# Side-chain changes at the interface of a nanobody and a polyketide cyclase/dehydrase

The starting design was a 119-residue nanobody (VHH) modelled against a polyketide cyclase/dehydrase from Actinomycetota, possibly one domain of that protein. All structures and outcomes were computed predictions, not measurements.

Target sequence: MATLRSELAIAKPADVVWSVVVDDPIESWFPLIASSAVEGTSRTIVLQDGTKVEERIVTRDSTLRRFQYQIVGGDLPVESHLGTVDVIETSPTSSLVVYSTEIAPDAIGDVMGPAIAESLSGIRDRLE

Starting binder: EVQLVESGGGVVQPGGSLRLSCAASGFTFSEYAMSWVRQAPGKGPEWVSSITPSGLIILYADSVKGRFTISRDNSKNTLYLQMNSLRPEDTALYYCAKESGKLGNYDYSSQGTLVTVSS

Structure prediction before any mutation:
């Protein structure tokens, strides 16, 4: 089991950053992802090379500004996974975004770590 | 109908090398992730390595990292495993599998080729 975390300060109000995380298609800020489709709590992901990932949204809490999801199927050899995105208000005009991942097997962590770091930059870039 | 046919197994001494091949047919090979799995005598299946359709993501079990190299040739519908610096604990039946999204949950797998590493 690998445990991963990246964080990035964004000079925008927390609700603005939160809306990108929960309202925008994930491919608009996550570079590895080519397309997505959400139906209820199910999310289908297609990566840039056609790799398919099936996900379940397990937390969408606008009070905490916490979004969590799990990989439940698709083309990646995942044993277990939980992804967490937190948007923390640091001032009325600034936020800290924390993207954490628990994932097995550990080998996927070497790919996932850089990917989640790039996605945080993608959120910031979309808001600028 | 889906077919996966592997080759390249055999007996080698410790420190030796082997290259396994897996020829695929009956599906659009270039659209699916592929894996190598091994099963040692008296043990359950052990995931070895996986590669996504274009090779964008390549994964190895810690036990083989740095010694084994997975690759694919989508123009030949063939998956490969280059195994270097072989050890007695690498002795197993090796098979290739078409991914279904969970480790150990494959749509199709080959019958396997035996790799024996002994002095």
């Amino acid at each position: 089991m690998a445990t991963l975390r990246s964080e990035l300060a964004i000079a925008k109000p927390a609700d603005v950053v939160w809306s990108v995380v929960v309202d925008d298609p994930i491919e608009s800020w996550f570079p590895l992802i080519a397309s997505s489709a959400v139906e209820g709590t199910s999310r289908t992901i297609v990566l840039q090379d056609g790799t398919k990932v099936e996900e379940r949204i397990v937390t969408r809490d606008s009070t905490l500004r916490r979004f969590q999801y799990q990989i439940v199927g698709g083309d990646l050899p995942v044993e277990s996974h939980l992804g967490t995105v937190d948007v923390i208000e640091t001032s009325p005009t600034s936020s800290l975004v924390v993207y954490s991942t628990e994932i097995a097997p550990d080998a996927i962590g070497d790919v996932m770590g850089p990917a989640i770091a790039e996605s945080l930059s993608g959120i910031r870039d979309r808001l600028e | 109908e889906v077919q996966l046919v592997e080759s390249g197994g055999g007996v080698v001494q410790p420190g030796g090398s082997l290259r396994l091949s897996c020829a695929a047919s009956g599906f659009t090979f270039s659209e699916y992730a592929m894996s190598w799995v091994r099963q040692a005598p008296g043990k359950g299946p052990e995931w070895v390595s996986s590669i996504t359709p274009s090779g964008l993501i390549i994964l190895y079990a810690d036990s083989v990292k740095g010694r084994f190299t997975i690759s694919r040739d989508n123009s030949k519908n063939t998956l490969y495993l280059q195994m270097n610096s072989l050890r007695p604990e690498d002795t197993a039946l090796y098979y290739c599998a078409k991914e279904s999204g969970k480790l150990g949950n494959y749509d199709y797998s080959s019958q396997g080729t035996l790799v024996t590493v002994s002095s």

Numbering is sequential along each chain and follows no antibody scheme. The binder's CDR2 lay against target Asp49, which formed hydrogen bonds with binder Thr52 and Ser54. Another target loop, Gly74 to Val78, met binder Ala33, Ser50, Leu59 and CDR3. Binder Trp47, Ile57 and Leu59 covered nonpolar residues of a target helix, where binder Lys65 formed a salt bridge with target Asp110. Each design was made from, and compared with, the best so far, termed the incumbent.

## CDR3 and the Gly74 to Val78 loop

The first design carried S100H+G101D. Binder Ser100 had grazed target Gly74, and Gly101 had shared a main-chain hydrogen bond with it. As a result of these changes, predicted affinity decreased. The variant could not be placed reliably, so its contacts were unknown. Aspartate may have disturbed a backbone shape available to glycine, or been repelled by target Asp75.

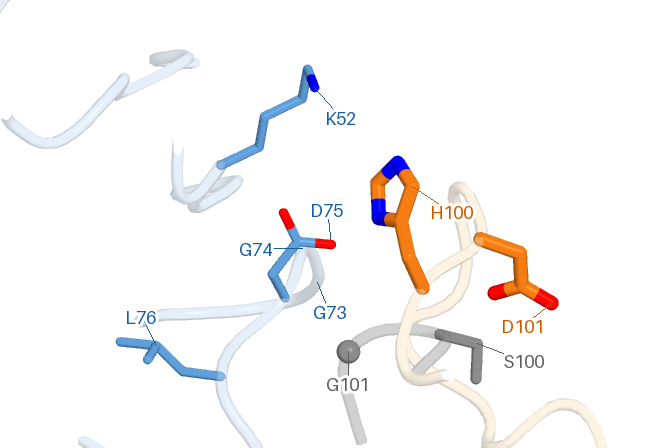
S100H+G101D overlaid on the incumbent's pose near target Gly74 and Asp75, with old side chains gray, new ones orange and target residues blue. Throughout, dashed lines are the polar contacts of just the one model drawn; the text follows the consensus of the predictions, so the two can differ.

L59W+L103N replaced two binder leucines that rested against target Pro77, with Leu59 also reaching Ala107 and Ile108. The prediction was that introducing this pair would greatly weaken binding. No dependable binding mode emerged. Tryptophan may have been too large for the space beside the helix, while asparagine offered the proline ring little nonpolar surface.

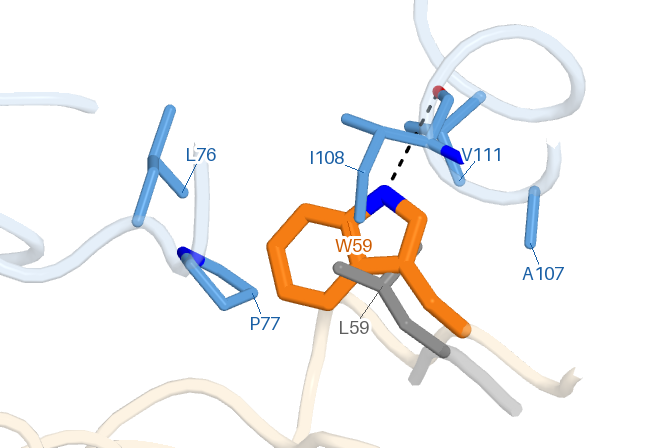
L59W beside target Pro77, Ala107 and Ile108.

## The Asp49 loop and neighboring contacts

G55R+L56P altered the CDR2 turn, where binder Gly55 lightly touched target Asp49 and Leu56 lay against target Leu32 and Asp49. With these changes, modelled binding weakened sharply, and the binder's position became uncertain. Losing a flexible glycine and adding a restrictive proline could each have distorted the turn.

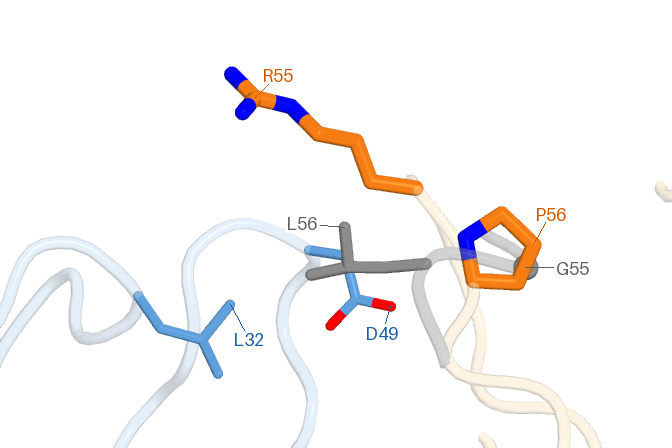
G55R+L56P overlaid on the incumbent's pose near target Leu32 and Asp49.

Y32V+T52S changed binder Tyr32, which had no consistent target contact, and Thr52, a hydrogen-bond partner of target Asp49. Applied to the incumbent, the pair was predicted to disfavor binding. New contacts could not be assigned. Serine retains a hydroxyl, so the loss may have reflected a role for the threonine methyl group or the tyrosine ring in supporting the loops.

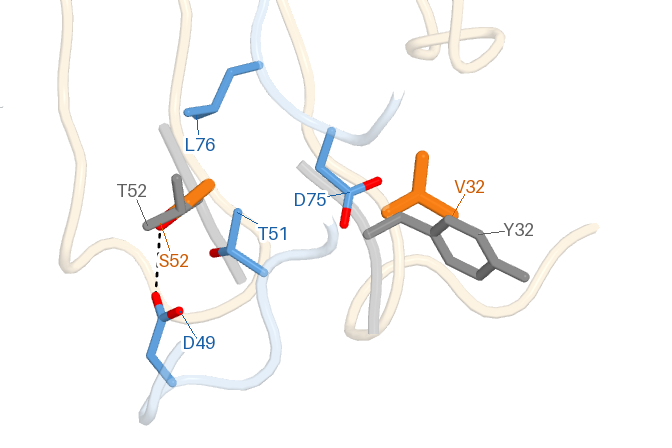
Y32V+T52S with target Asp49, Thr51 and Asp75.

G55Y+S100I enlarged two binder residues that only skimmed target Asp49 and Gly74, respectively. As a result, computed affinity fell. No trustworthy arrangement was obtained, and such faint original contacts did not explain the loss. The small residues may have mattered for loop shape.

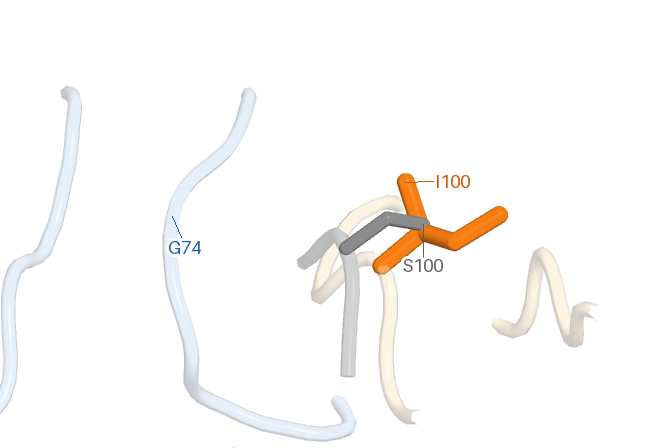
S100I next to target Gly74.

T52S+K102F again changed the binder threonine bonded to target Asp49, now alongside a lysine that brushed target Leu76 and Val78. If introduced, the pair was expected to weaken binding severely. The geometry of the complex was unresolved. Both designs containing T52S lost ground, which suggested a preference for threonine, but neither tested it alone.

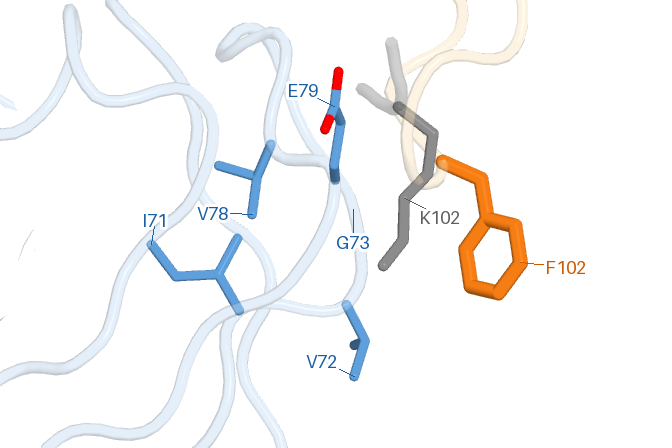
K102F near target Ile71, Val72, Val78 and Glu79.

## The target helix and CDR2

I57F+L59M changed the binder's helix-facing surface, where Ile57 contacted target Val111 and Leu59 contacted Pro77, Ala107 and Ile108. With this pair, predicted binding weakened greatly, leaving no credible placement. Both replacements were hydrophobic, so the patch probably depended on side-chain shape as well as nonpolar character.

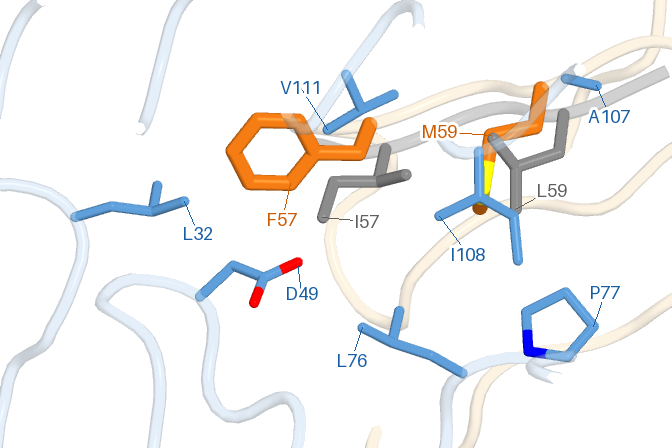
I57F+L59M facing target Pro77, Ala107, Ile108 and Val111.

L56R+S100T replaced the binder leucine against target Leu32 and Asp49 and the serine bordering target Gly74. Applied to the incumbent, it strongly disfavored modelled binding. Arginine could in principle pair with Asp49, but no reliable structure supported this. Placing a charge beside Leu32 may have cost useful hydrophobic contact.

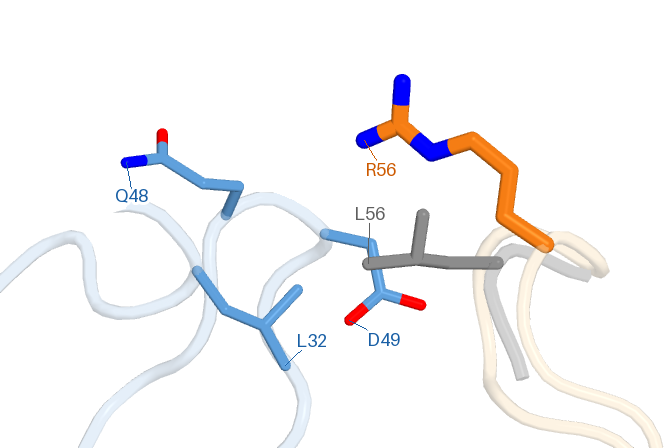
L56R overlaid on the incumbent's pose near target Leu32, Gln48 and Asp49.

P53Y+L56N changed binder Pro53, which sat against target Thr51, and Leu56, the neighbor of target Leu32 and Asp49. As a result, predicted affinity dropped steeply, and the contacts could not be determined. A polar residue at 56 may again have suited Leu32 poorly, although the bulky tyrosine could also have been responsible.

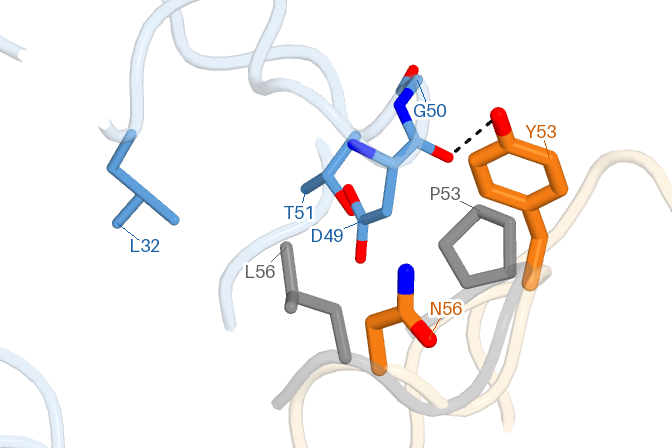
P53Y+L56N with target Leu32, Asp49, Gly50 and Thr51.

P53G+I57L altered the binder's contacts with target Thr51 and Val111, respectively. Introducing it was predicted to make binding much weaker. The binder took up no well-defined position. Glycine may have loosened CDR2, and the different branching of leucine may have fitted the helix less closely.

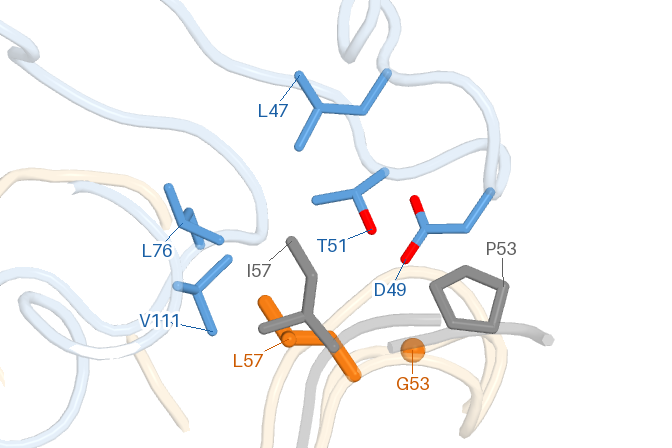
P53G+I57L near target Asp49, Thr51 and Val111.

P53R+L59I replaced the binder proline beside target Thr51 and the leucine against target Pro77, Ala107 and Ile108. With these changes, predicted binding improved greatly, and this design replaced the starting one as the incumbent. Binder Arg53 lay along target Asp49, Gly50 and Thr51, donated a hydrogen bond to the Gly50 backbone and formed a salt bridge with Asp75. Ile59 kept the partners of the leucine.

Elsewhere, binder Leu103 gained contact with target Ile71, binder Asp62 no longer sat close to the like charge of target Asp106, and binder Ser54 lost its backbone hydrogen bond to Asp49. Arginine offered a combination of reach and positive charge that proline, tyrosine and glycine lacked, plausibly letting it link the two acidic loops. Its contribution was not separated from that of L59I.

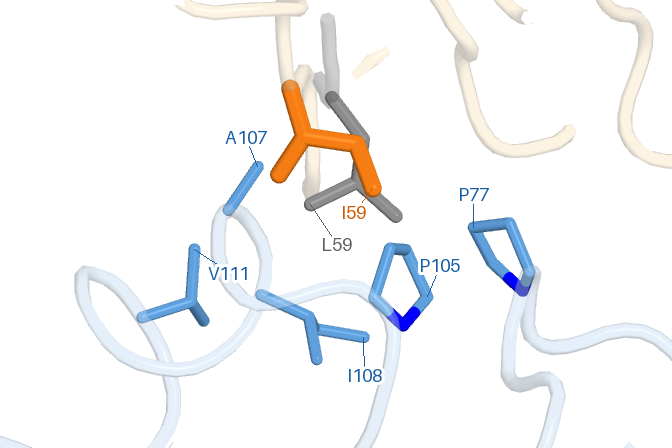
L59I against target Pro77, Ala107 and Ile108.

## The surface around Asp49 and Asp75

T52N+G101H was made in the new incumbent. There, binder Thr52 only grazed target Asp49, Thr51, Leu76 and Pro77, while Gly101 kept its main-chain bond to Gly74. Applied to this background, the pair strongly disfavored predicted binding and gave no reliable complex. As with aspartate earlier, a side chain at 101 may have hindered the close approach of the backbones, though asparagine could also have crowded position 52.

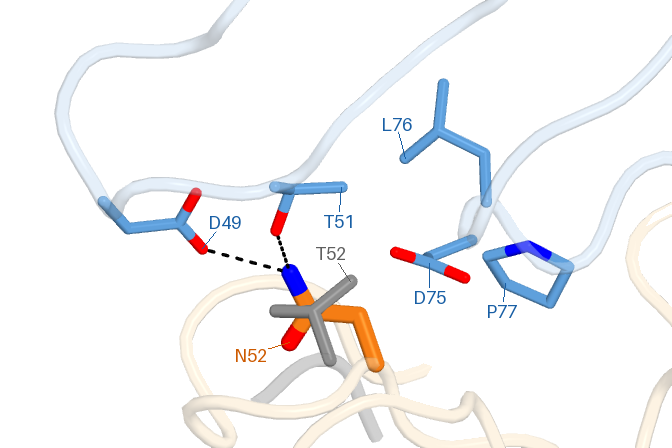
T52N among target Asp49, Thr51, Leu76 and Pro77.

R53P+L103F changed the binder arginine that spanned target Asp49 to Thr51 and Asp75, and the leucine that now met target Ile71, Val72, Val78 and Glu79. As a result, computed affinity decreased greatly. The restored proline touched only Thr51, without the salt bridge or the hydrogen bond. Phe103 kept Val78 and Glu79 but exchanged Ile71 and Val72 for Pro77 and Pro105. The loss was consistent with an important role for Arg53, although the altered CDR3 packing may have contributed.

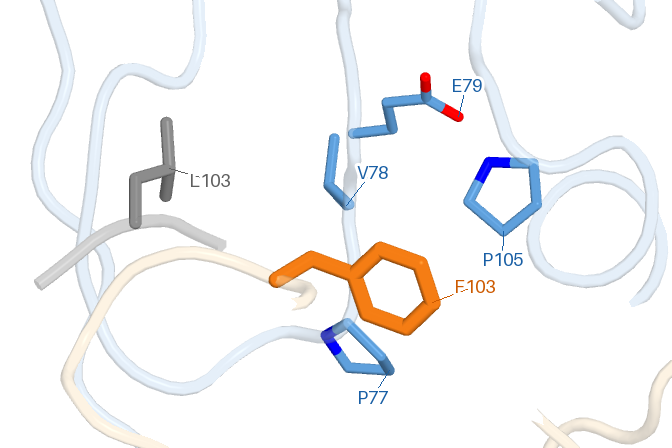
L103F near target Pro77, Val78, Glu79 and Pro105, with the old binder overlaid on the new pose.

Y32H+S54K changed binder Tyr32, now in marginal contact with target Asp75, and Ser54, which touched and hydrogen-bonded to target Asp49. Introducing the pair was predicted to improve binding, and the design became the incumbent. His32 remained at the fringe of Asp75. Lys54 lay against Asp49 and made a backbone hydrogen bond to it, while binder Leu56 gained its own backbone bond to Asp49 and a contact with target Leu47.

CDR2 therefore appeared to sit more closely on the target loop. A positive charge may also have suited this acidic region, although Lys54 showed no salt bridge. Neither change was tested alone.

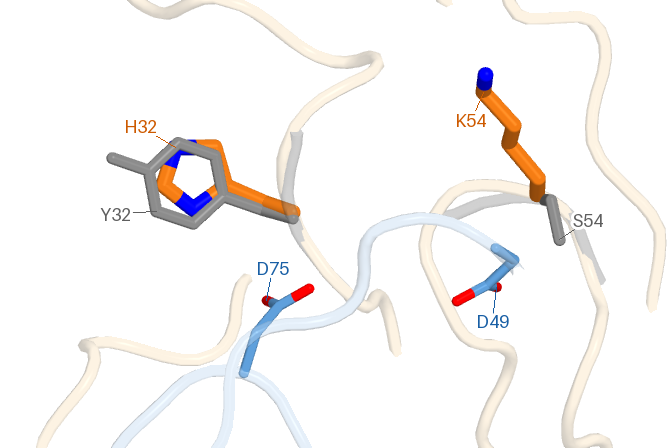
Y32H+S54K with target Asp49 and Asp75.

S50R+L56I changed binder Ser50, which abutted target Pro77, and Leu56, which contacted target Leu32, Leu47, Gln48 and Asp49 and had a backbone bond to Asp49. With these changes, modelled binding weakened sharply, and the incumbent was retained. The variant's orientation was uncertain. Arginine may have lacked room beside Pro77, and the branching of isoleucine close to the backbone may have disturbed the turn.

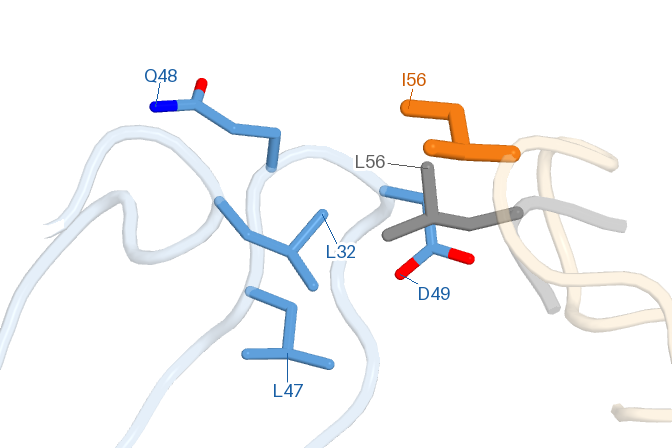
L56I beside target Leu32, Leu47, Gln48 and Asp49.

## The interface as a whole

The best design carried Y32H+P53R+S54K+L59I. It was predicted to bind far better than the starting design, and its interface was modelled with moderate confidence.

Final binder: EVQLVESGGGVVQPGGSLRLSCAASGFTFSEHAMSWVRQAPGKGPEWVSSITRKGLIIIYADSVKGRFTISRDNSKNTLYLQMNSLRPEDTALYYCAKESGKLGNYDYSSQGTLVTVSS

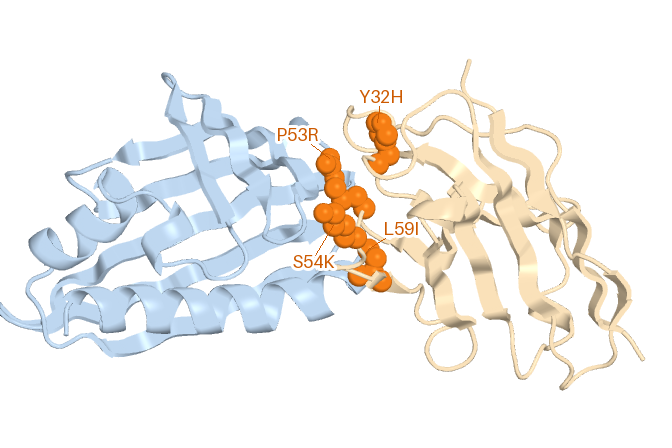
The final complex, with the target pale blue, the binder pale orange and the side chains of Y32H+P53R+S54K+L59I as orange spheres.

The predictions favored a binder whose CDR2 engaged both acidic loops of the target. Binder Arg53 supplied a long, positive side chain that reached target Asp75 and the Gly50 backbone, while binder Thr52, Lys54 and Leu56 surrounded target Asp49 with hydrogen bonds. Binder Ala33 and Gly101 added backbone bonds to target Asp75 and Gly74, with His32 remaining peripheral.

Around this polar center, the favored side chains were aliphatic and closely fitted: leucine at 56 for target Leu32 and Leu47, isoleucine at 57 for Val111, isoleucine at 59 for Pro77, Ala107 and Ile108, and leucine at 103 for Ile71, Val72 and Val78. Binder Trp47 and Lys65 kept their contacts at the helix but were never varied.

Because changes came in pairs, the cautions for single positions remain inferences. The predictions disfavored designs that replaced binder Gly55, Gly101, Thr52 or Leu56, enlarged Ser50 or Ser100, or put aromatic rings at 53, 57, 59, 102 or 103. Added positive charge featured in favored designs at 53 and 54, facing the target aspartates, but in disfavored ones at 50, 55 and 56.